# A minibinder against a phosphate transport regulator

The starting design was a 65-residue helical minibinder, modelled against a largely helical face of a phosphate transport regulator from Methanobacteriales. All structures and binding changes described here were computed, not measured.

Target sequence: MKNLFKRESKVEEYSKDHVETVYRCVNQLNVLMKHFYENDFESIEKTAQEIADLEHEADIIRRKMEIEFFNGAFLPFDREDRIILAEEVDSVADMTEETGFGICLSKINFPTIYKTDFMELTESVQNTVSALKKCIELLSEDLGQALDTAHEVESLEDVVDKIERKILRRLYEDYKKGEIDILTHIELKSTVLRIGNIADRAENASDRVPIIVAKRKG

Starting binder: RRRRSPYRRLVRRLARHLKNGSSADIRRIRRAAIASGISAEEFDIIYSGMKYLAKHSPSFRRLLR

This is the structural model for those sequences.
Amino acid sequence: MKNLFKRESKVEEYSKDHVETVYRCVNQLNVLMKHFYENDFESIEKTAQEIADLEHEADIIRRKMEIEFFNGAFLPFDREDRIILAEEVDSVADMTEETGFGICLSKINFPTIYKTDFMELTESVQNTVSALKKCIELLSEDLGQALDTAHEVESLEDVVDKIERKILRRLYEDYKKGEIDILTHIELKSTVLRIGNIADRAENASDRVPIIVAKRKG
Amino acid sequence: RRRRSPYRRLVRRLARHLKNGSSADIRRIRRAAIASGISAEEFDIIYSGMKYLAKHSPSFRRLLR
């Protein structure tokens, strides 16, 4: 009985460390994007590796949580949801790493006319993942606030969707006008979609929170 | 390329059901959830908990759209 409490407390500690590491991945993507705006390919590659290292660290923390689950942390039904939640939070880091790697491979010169648009997009994604971090931290503290913050993640992802659609329309129109070539259009479109997908994955993770609370009968 | 959880669809459908008060849709929602891989037992627990929270949790009611 005391060992069950200790294991659950360890999982909550790991969960907070995990989502903080995931948030750091997203912060480093913003740094990578600054290098992209400057067409600094060496710094892009270096920062992409730093993101990959953070993703690996996040995966190690997730595996530590799995060990506690296998050793009996939480009741079986609640355990399954907590495993899925950890996997969904981890997928935010996976997508962030994939985005950085994709930019690194593309080797296109960033057209500076899109800098403000991309900054707005990455800021909105950072805000969404920041809200996810708060939601996960609250899950062991205050279920009502965790629910409110899960709703905030959804609202922030809606903002990301609007910005994403705006950029995609501009890229398509500029290509049709001949202002950017097909390679630039394809690679920037892929980048925008991947960045937006980071926020989608954050929302998927936060969608688990109402399920967890509902099963606990709040 | 978004991977949407069947639990997200379930929560949205149940939220709409609880907001509208219609009992006619619950069998359809249950059948769709089971087809997507959610067990009947898990559905019943989630639905019961959501009914409770809709009645007793202001934070949860804010999630109902």

Binder helix 1 laid Y7 and V11 against target I211, while its R8 formed salt bridges with target E203 and D207. Helix 3 ran along the end of the target chain, with I45, I46, Y52 and L53 covering the stretch from target I211 to K217. Helix 4 brought S59, F60, R62 and L63 to a patch around target G144, L147, D148 and H151. Each mutant was made from the best design so far, called the baseline, and compared with it.

## Helices 3 and 4 around target P210 and K215

The first mutant carried L63R in helix 4, where the leucine had rested against target H151 and P210. In the model, L63R appeared to leave the binder worse at binding the target. The mutant could not be placed reliably, so there were no new contacts to read. Putting a charge at a partly nonpolar contact may have been costly in this background. The mutation was not kept.

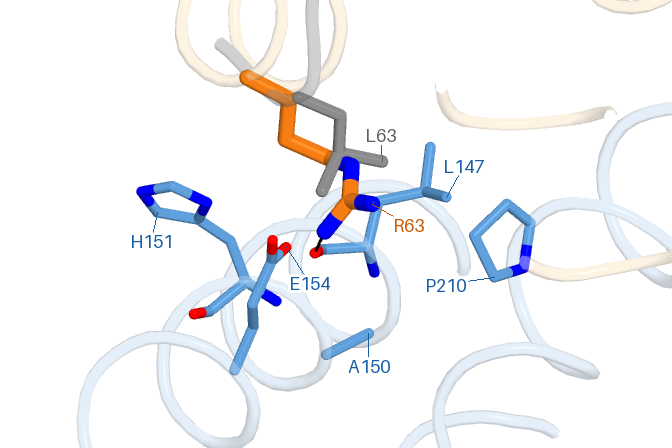
L63R beside target H151, E154 and P210, with the old side chain in gray, the new one in orange and target residues in blue. In every panel, a dashed line is a polar contact in that particular model; the text counts only contacts that most of the models share.

I45R and M50F came together in helix 3. Binder I45 had touched target F77 and K215, while M50 had only grazed target A214. Here the pair raised predicted binding and became the baseline. R45 kept the isoleucine's partners, reached target G218 and hydrogen-bonded to the K215 backbone, while F50 settled against target P210 and A214. Elsewhere, binder R1 and R8 gained salt bridges to target E164 and D200, respectively. Both the backbone bond and the ring's broader nonpolar contact could have helped, but their effects were not separated.

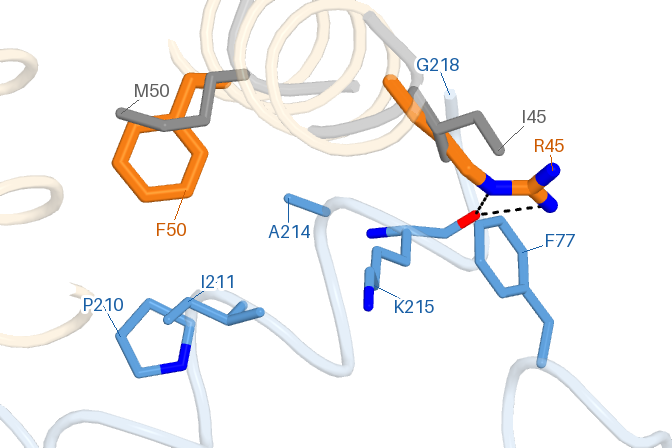
I45R and M50F with target F77, P210, A214, K215 and G218.

I46S changed the helix 3 isoleucine that lay against target I211 and K215. Taken alone, this mutant was expected to bind far less tightly than the baseline, and it was dropped. No dependable bound arrangement emerged. Small, polar serine probably could not cover the surface offered by the target's isoleucine and the hydrocarbon stem of its lysine.

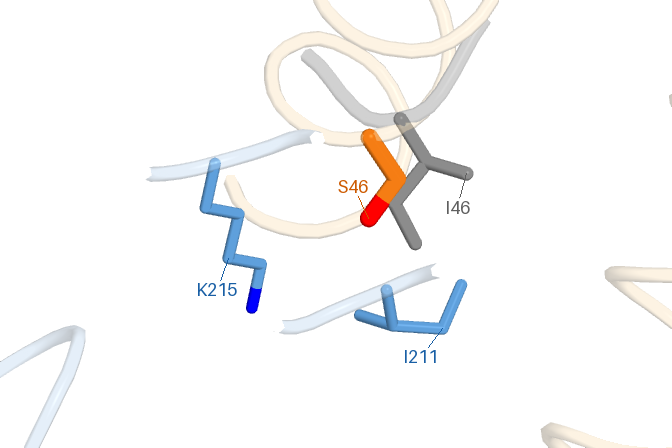
I46S next to target I211 and K215.

R45L replaced the arginine that touched target F77, K215 and G218 and bonded to the K215 backbone. Relative to the baseline, it was predicted to bind about the same, so R45 stayed. Leucine kept contact with K215 and G218 but gave up F77 and the hydrogen bond, while binder R12 gained a salt bridge to target D207. The backbone bond therefore seemed dispensable here, perhaps because either side chain supplied enough hydrocarbon to lean on the lysine.

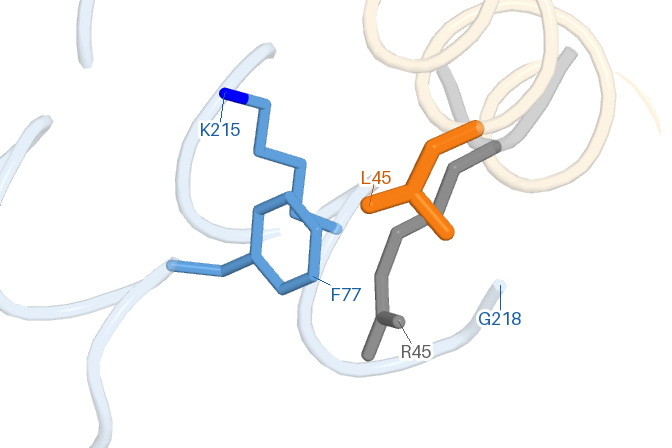
R45L with target F77, K215 and G218.

## Polar contacts of helix 4 and the N-terminal loop

S59A removed a hydroxyl from helix 4, where serine had sat against target G144 and hydrogen-bonded to its backbone and to target D148. The computed result was essentially no change in affinity, and the baseline stood. Alanine still touched G144 but made neither bond. Such bonds may bring little net benefit when water can satisfy the same groups.

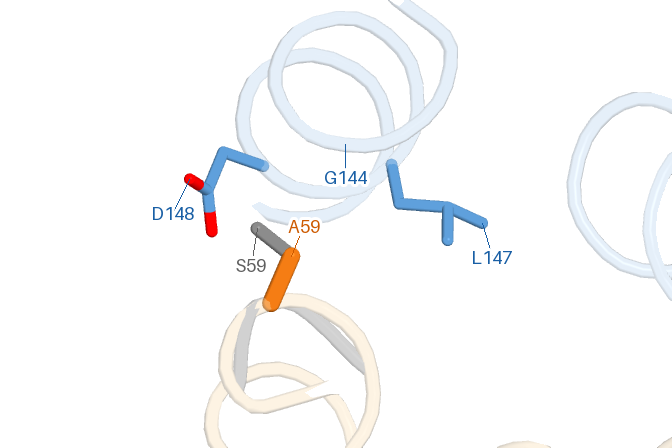
S59A near target G144, L147 and D148.

R62L, a turn farther along, replaced the arginine that formed a salt bridge with target D148. In the model, it appeared to weaken binding, and R62 was retained. The mutant's position on the target was uncertain. A plausible cause was that leucine offered the aspartate neither a countercharge nor a hydrogen bond.

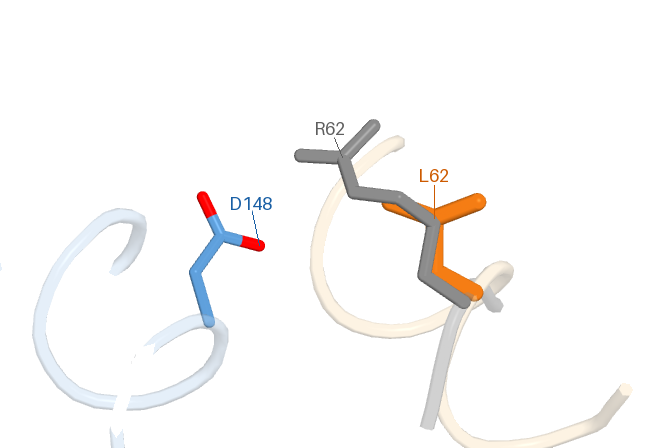
R62L opposite target D148.

R2N altered the binder's N-terminal loop, where the arginine in this baseline simply leaned on target D200. Here the mutation kept predicted binding about steady and was not carried forward. Asparagine found no lasting partner, which suggested that the loop contact had contributed little.

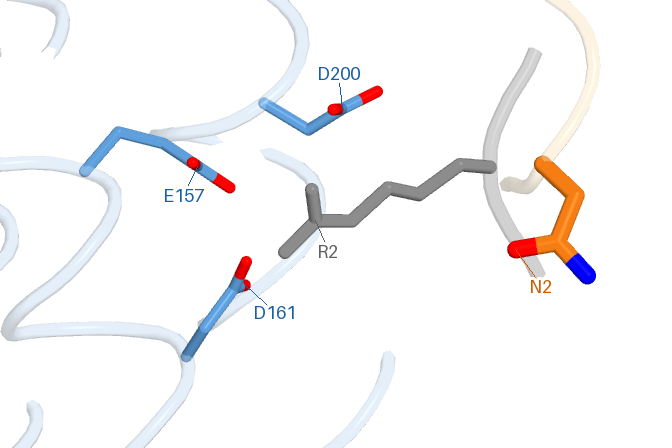
R2N with target E157, D161 and D200.

## The surface from target H151 to the C-terminus

L63R was made again, now on the baseline carrying I45R and M50F, where L63 still met target H151 and P210. This mutant was predicted to bind far more tightly and became the new baseline. Arginine touched the same residues as leucine. Elsewhere, binder S5 gained contact and a backbone hydrogen bond with target N204, and binder V11 reached target P210, while binder R45 left target G218.

The local contacts did not explain so large a gain. Since L63R had hurt the starting design, its value apparently depended on the helix 3 mutations, which may have seated the binder in a way that suited arginine.

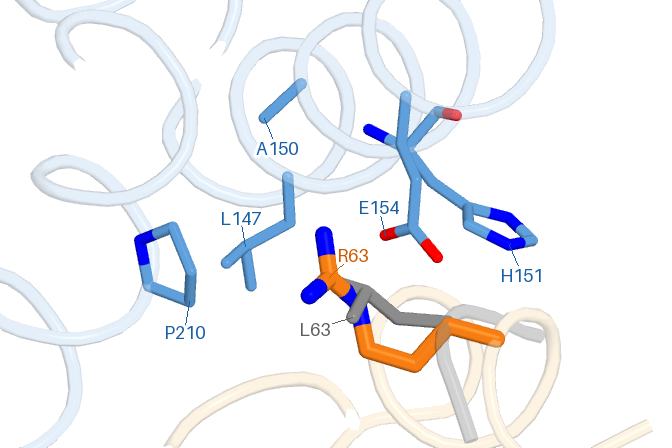
L63R among target L147, A150, H151, E154 and P210.

I46L exchanged the isoleucine against target I211 and K215 for its isomer. Relative to the baseline, it was modelled as binding far worse and was discarded. Leucine reached the same partners, although distant binder R2 lost the salt bridges it had by then formed with target E157, D161 and E164. With size and hydrophobicity nearly unchanged, shape was the likely issue: isoleucine branches closer to the backbone than leucine and fills space differently.

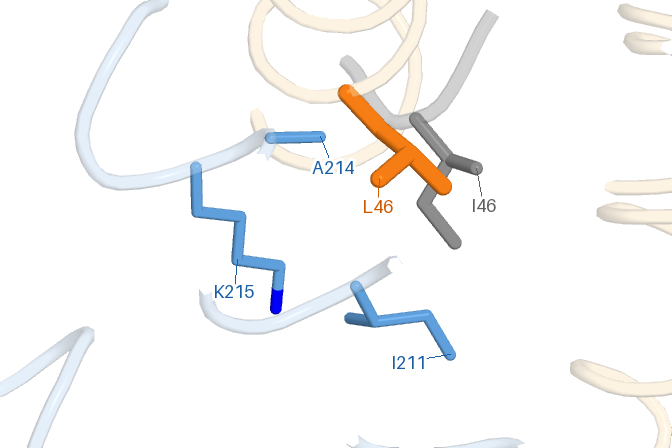
I46L against target I211, A214 and K215.

The next mutant combined G49I in helix 3 with R63Y. Binder G49 had just brushed target A214 and G218, and R63 had lain against target H151 and P210. The prediction was a large loss in affinity, and neither mutation was kept. No trustworthy complex was obtained. Isoleucine might have crowded a close approach that glycine allowed, or tyrosine might have been a poor substitute for a flexible cation, but the pair could not distinguish these explanations.

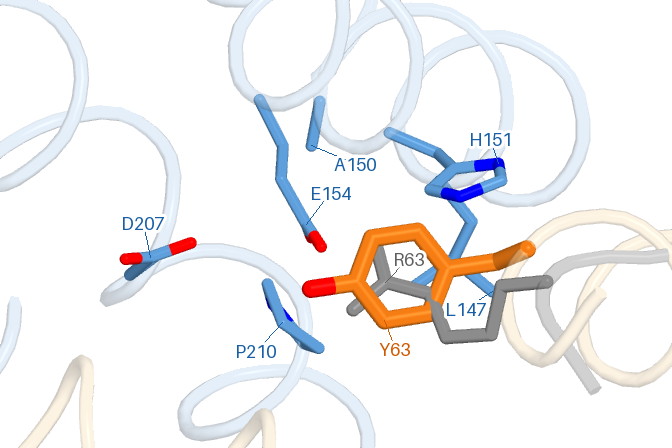
R63Y, with the mutant laid onto the earlier design's pose, near target H151, E154, D207 and P210.

R45I and R63L together restored the starting residues at both positions. Binder R45 had contacted target F77 and K215, including the lysine's backbone, and R63 had contacted target H151 and P210. In the model, the pair appeared to leave the binder far worse at binding, so both arginines stayed. I45 retained only target K215 and L63 only target P210. Binder S5 also lost target N204, and binder V11 lost P210. The earlier tolerance of R45L pointed toward position 63 as the larger cause, though this mutant did not isolate it.

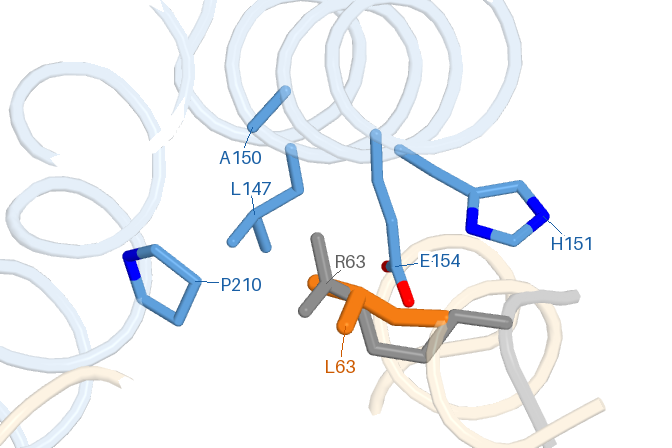
R63L beside target H151, E154 and P210.

## Target K217 and D148

Y52Q replaced the helix 3 tyrosine that lay along target K217. Here the mutation lowered predicted binding and was set aside. Glutamine made only glancing contact with the lysine, and binder R2 again lost its salt bridges to target E157, D161 and E164. A flat aromatic ring probably supported the long lysine side chain better than a small amide could.

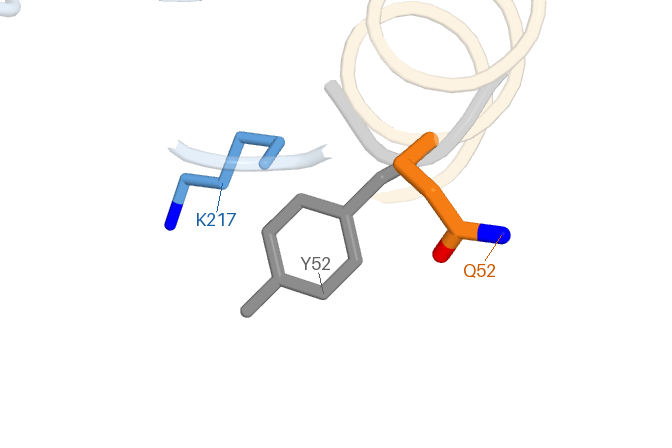
Y52Q alongside target K217.

R62E reversed the charge of the binder residue paired with target D148. Taken alone, this mutant was expected to bind far less tightly than the baseline and was rejected. Glutamate held no stable contact with the target, and the binder's N-terminal loop lost interactions with target E164, D200 and N204. Together with R62L, this suggested an electrostatic preference: removing the positive charge hurt, and placing an acid near the aspartate hurt more, albeit on a different baseline.

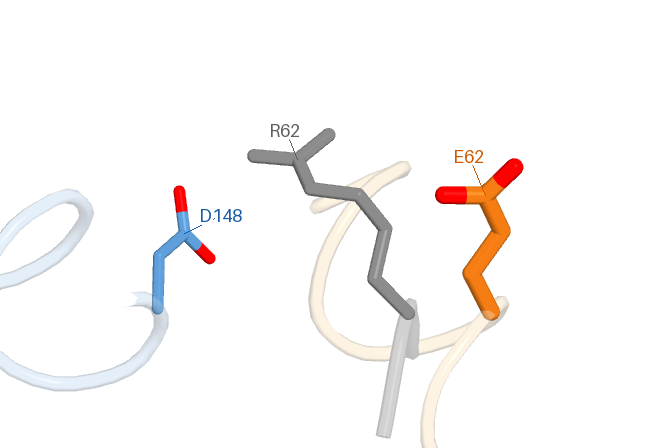
R62E opposite target D148.

## Helices 1 and 3 around target I211

V11L enlarged a helix 1 residue that touched target P210 and I211. Relative to the baseline, it was predicted to bind better, and it was carried forward. Leucine kept P210 and exchanged I211 for target D207. Nearby, binder R8 gained a salt bridge with D207 and hydrogen bonds to target N204 and the D200 backbone, while giving up target E157. Binder S5 let go of N204. The longer side chain may have settled helix 1 more favorably, but the same new R8 bonds had appeared with R45I and R63L, so they were unlikely to be the whole explanation.

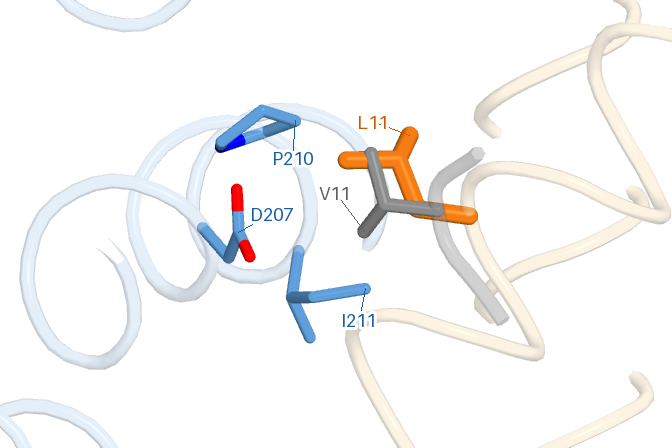
V11L with target D207, P210 and I211.

I46V shortened the side chain against target I211 and K215 by one carbon while preserving its branch near the backbone. The computed outcome was a large loss in affinity, and I46 remained. Valine touched the same target residues, and binder L11 even gained contact with I211, so the contacts did not account for the drop. Alongside the serine and leucine results, it suggested that this site needed both the volume and the shape of isoleucine.

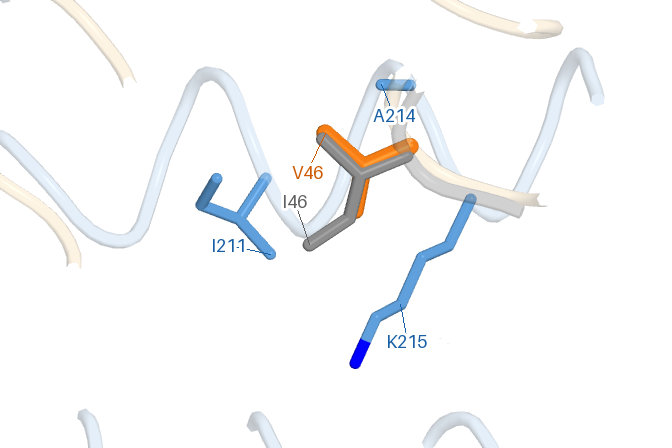
I46V against target I211, A214 and K215.

I46P was paired with R63K. Binder I46 had rested on target I211 and K215, while R63 in this baseline touched target H151 and formed a salt bridge with target E154. In the model, the pair appeared to make binding far worse and was not adopted. The mutant had no reliable placement. Proline lacks the backbone NH that a helix uses for hydrogen bonding and may have distorted helix 3 at an already sensitive position. Whether lysine could serve at position 63 remained unresolved.

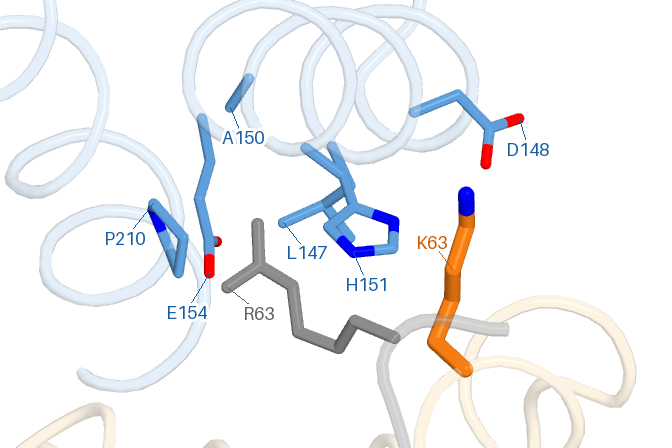
R63K, with the mutant laid onto the earlier design's pose, near target D148, H151, E154 and P210.

## Helix 4 at target H151 and E154

R63L was then made on its own, removing the arginine that met target H151 and E154. Here the mutation sharply lowered predicted binding, and the baseline was unchanged. Leucine touched target H151 and P210 but could not form the salt bridge. This isolated the importance of R63 in this background. Charge pairing with E154 was a plausible contributor, although that bridge had not been evident when the arginine was first accepted.

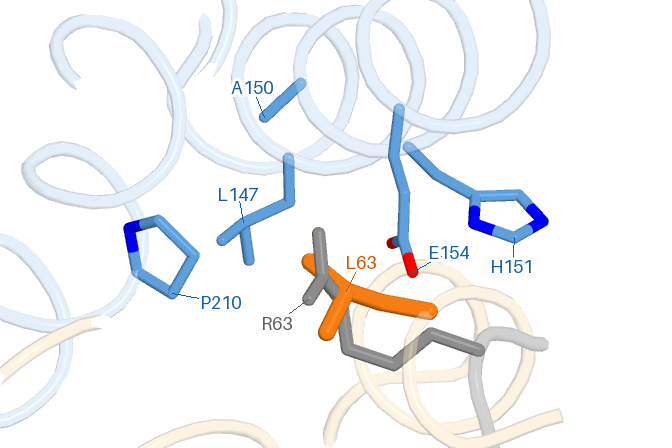
R63L among target L147, A150, H151, E154 and P210.

Another mutant combined I34V with R63L. Binder I34, in helix 2, had no persistent target contact, whereas R63 engaged target H151 and E154. This mutant was expected to bind far less tightly than the baseline and was dropped. V34 likewise found no steady partner, and L63 lay against target L147, H151 and P210. The loss resembled that from R63L alone, so the missing arginine was probably sufficient to explain it, with no sign of rescue by I34V.

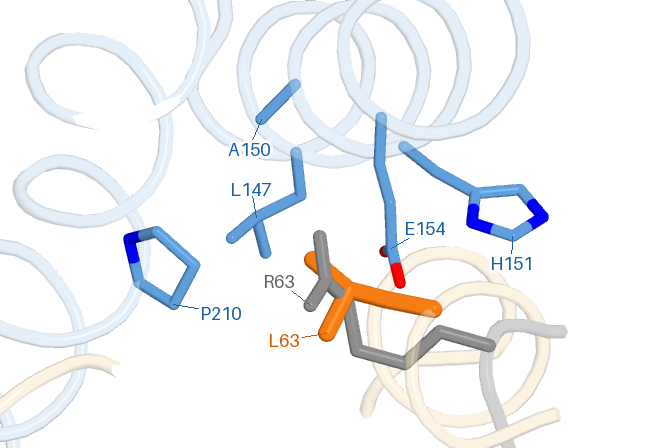
R63L with target L147, H151, E154 and P210.

## The whole interface

The best design carried V11L, I45R, M50F and L63R. It was predicted to bind far better than the starting design, and its interface was modelled with confidence.

Final binder: RRRRSPYRRLLRRLARHLKNGSSADIRRIRRAAIASGISAEEFDRIYSGFKYLAKHSPSFRRRLR

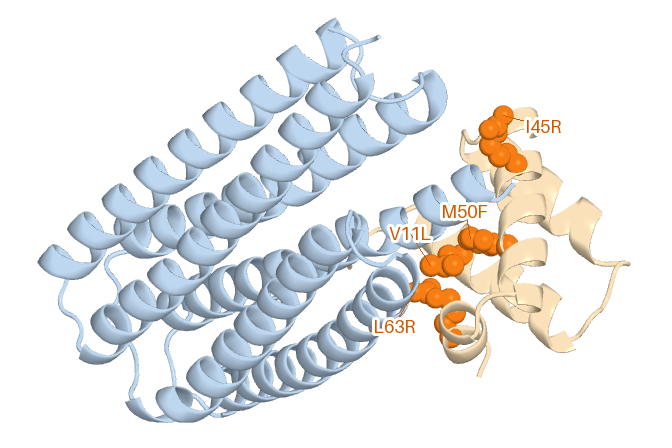
The whole final complex, with the target in pale blue, the binder in pale orange and side chains that differ from the start as orange spheres.

The predictions favored a closely fitted nonpolar surface over the target's C-terminal helix, from P210 to K217. Binder position 46 was especially demanding, preferring isoleucine against target I211 and K215 even to leucine or valine. Leucine did better than valine at binder position 11, and tyrosine did better than glutamine at position 52. Binder F50 covered target P210 and A214, although its benefit was seen only together with I45R. Position 45 accepted either arginine or leucine.

Beside that surface, the predictions favored arginines at binder positions 62 and 63, facing target D148 and E154, with R63 helping only once the helix 3 mutations were present. The hydroxyl of binder S59 and the charge of R2 mattered little where tested. The changes to avoid were reshaping or shrinking I46, removing the ring at 52, neutralizing or reversing the charge at 62, and returning 63 to leucine once R45 and F50 were in place.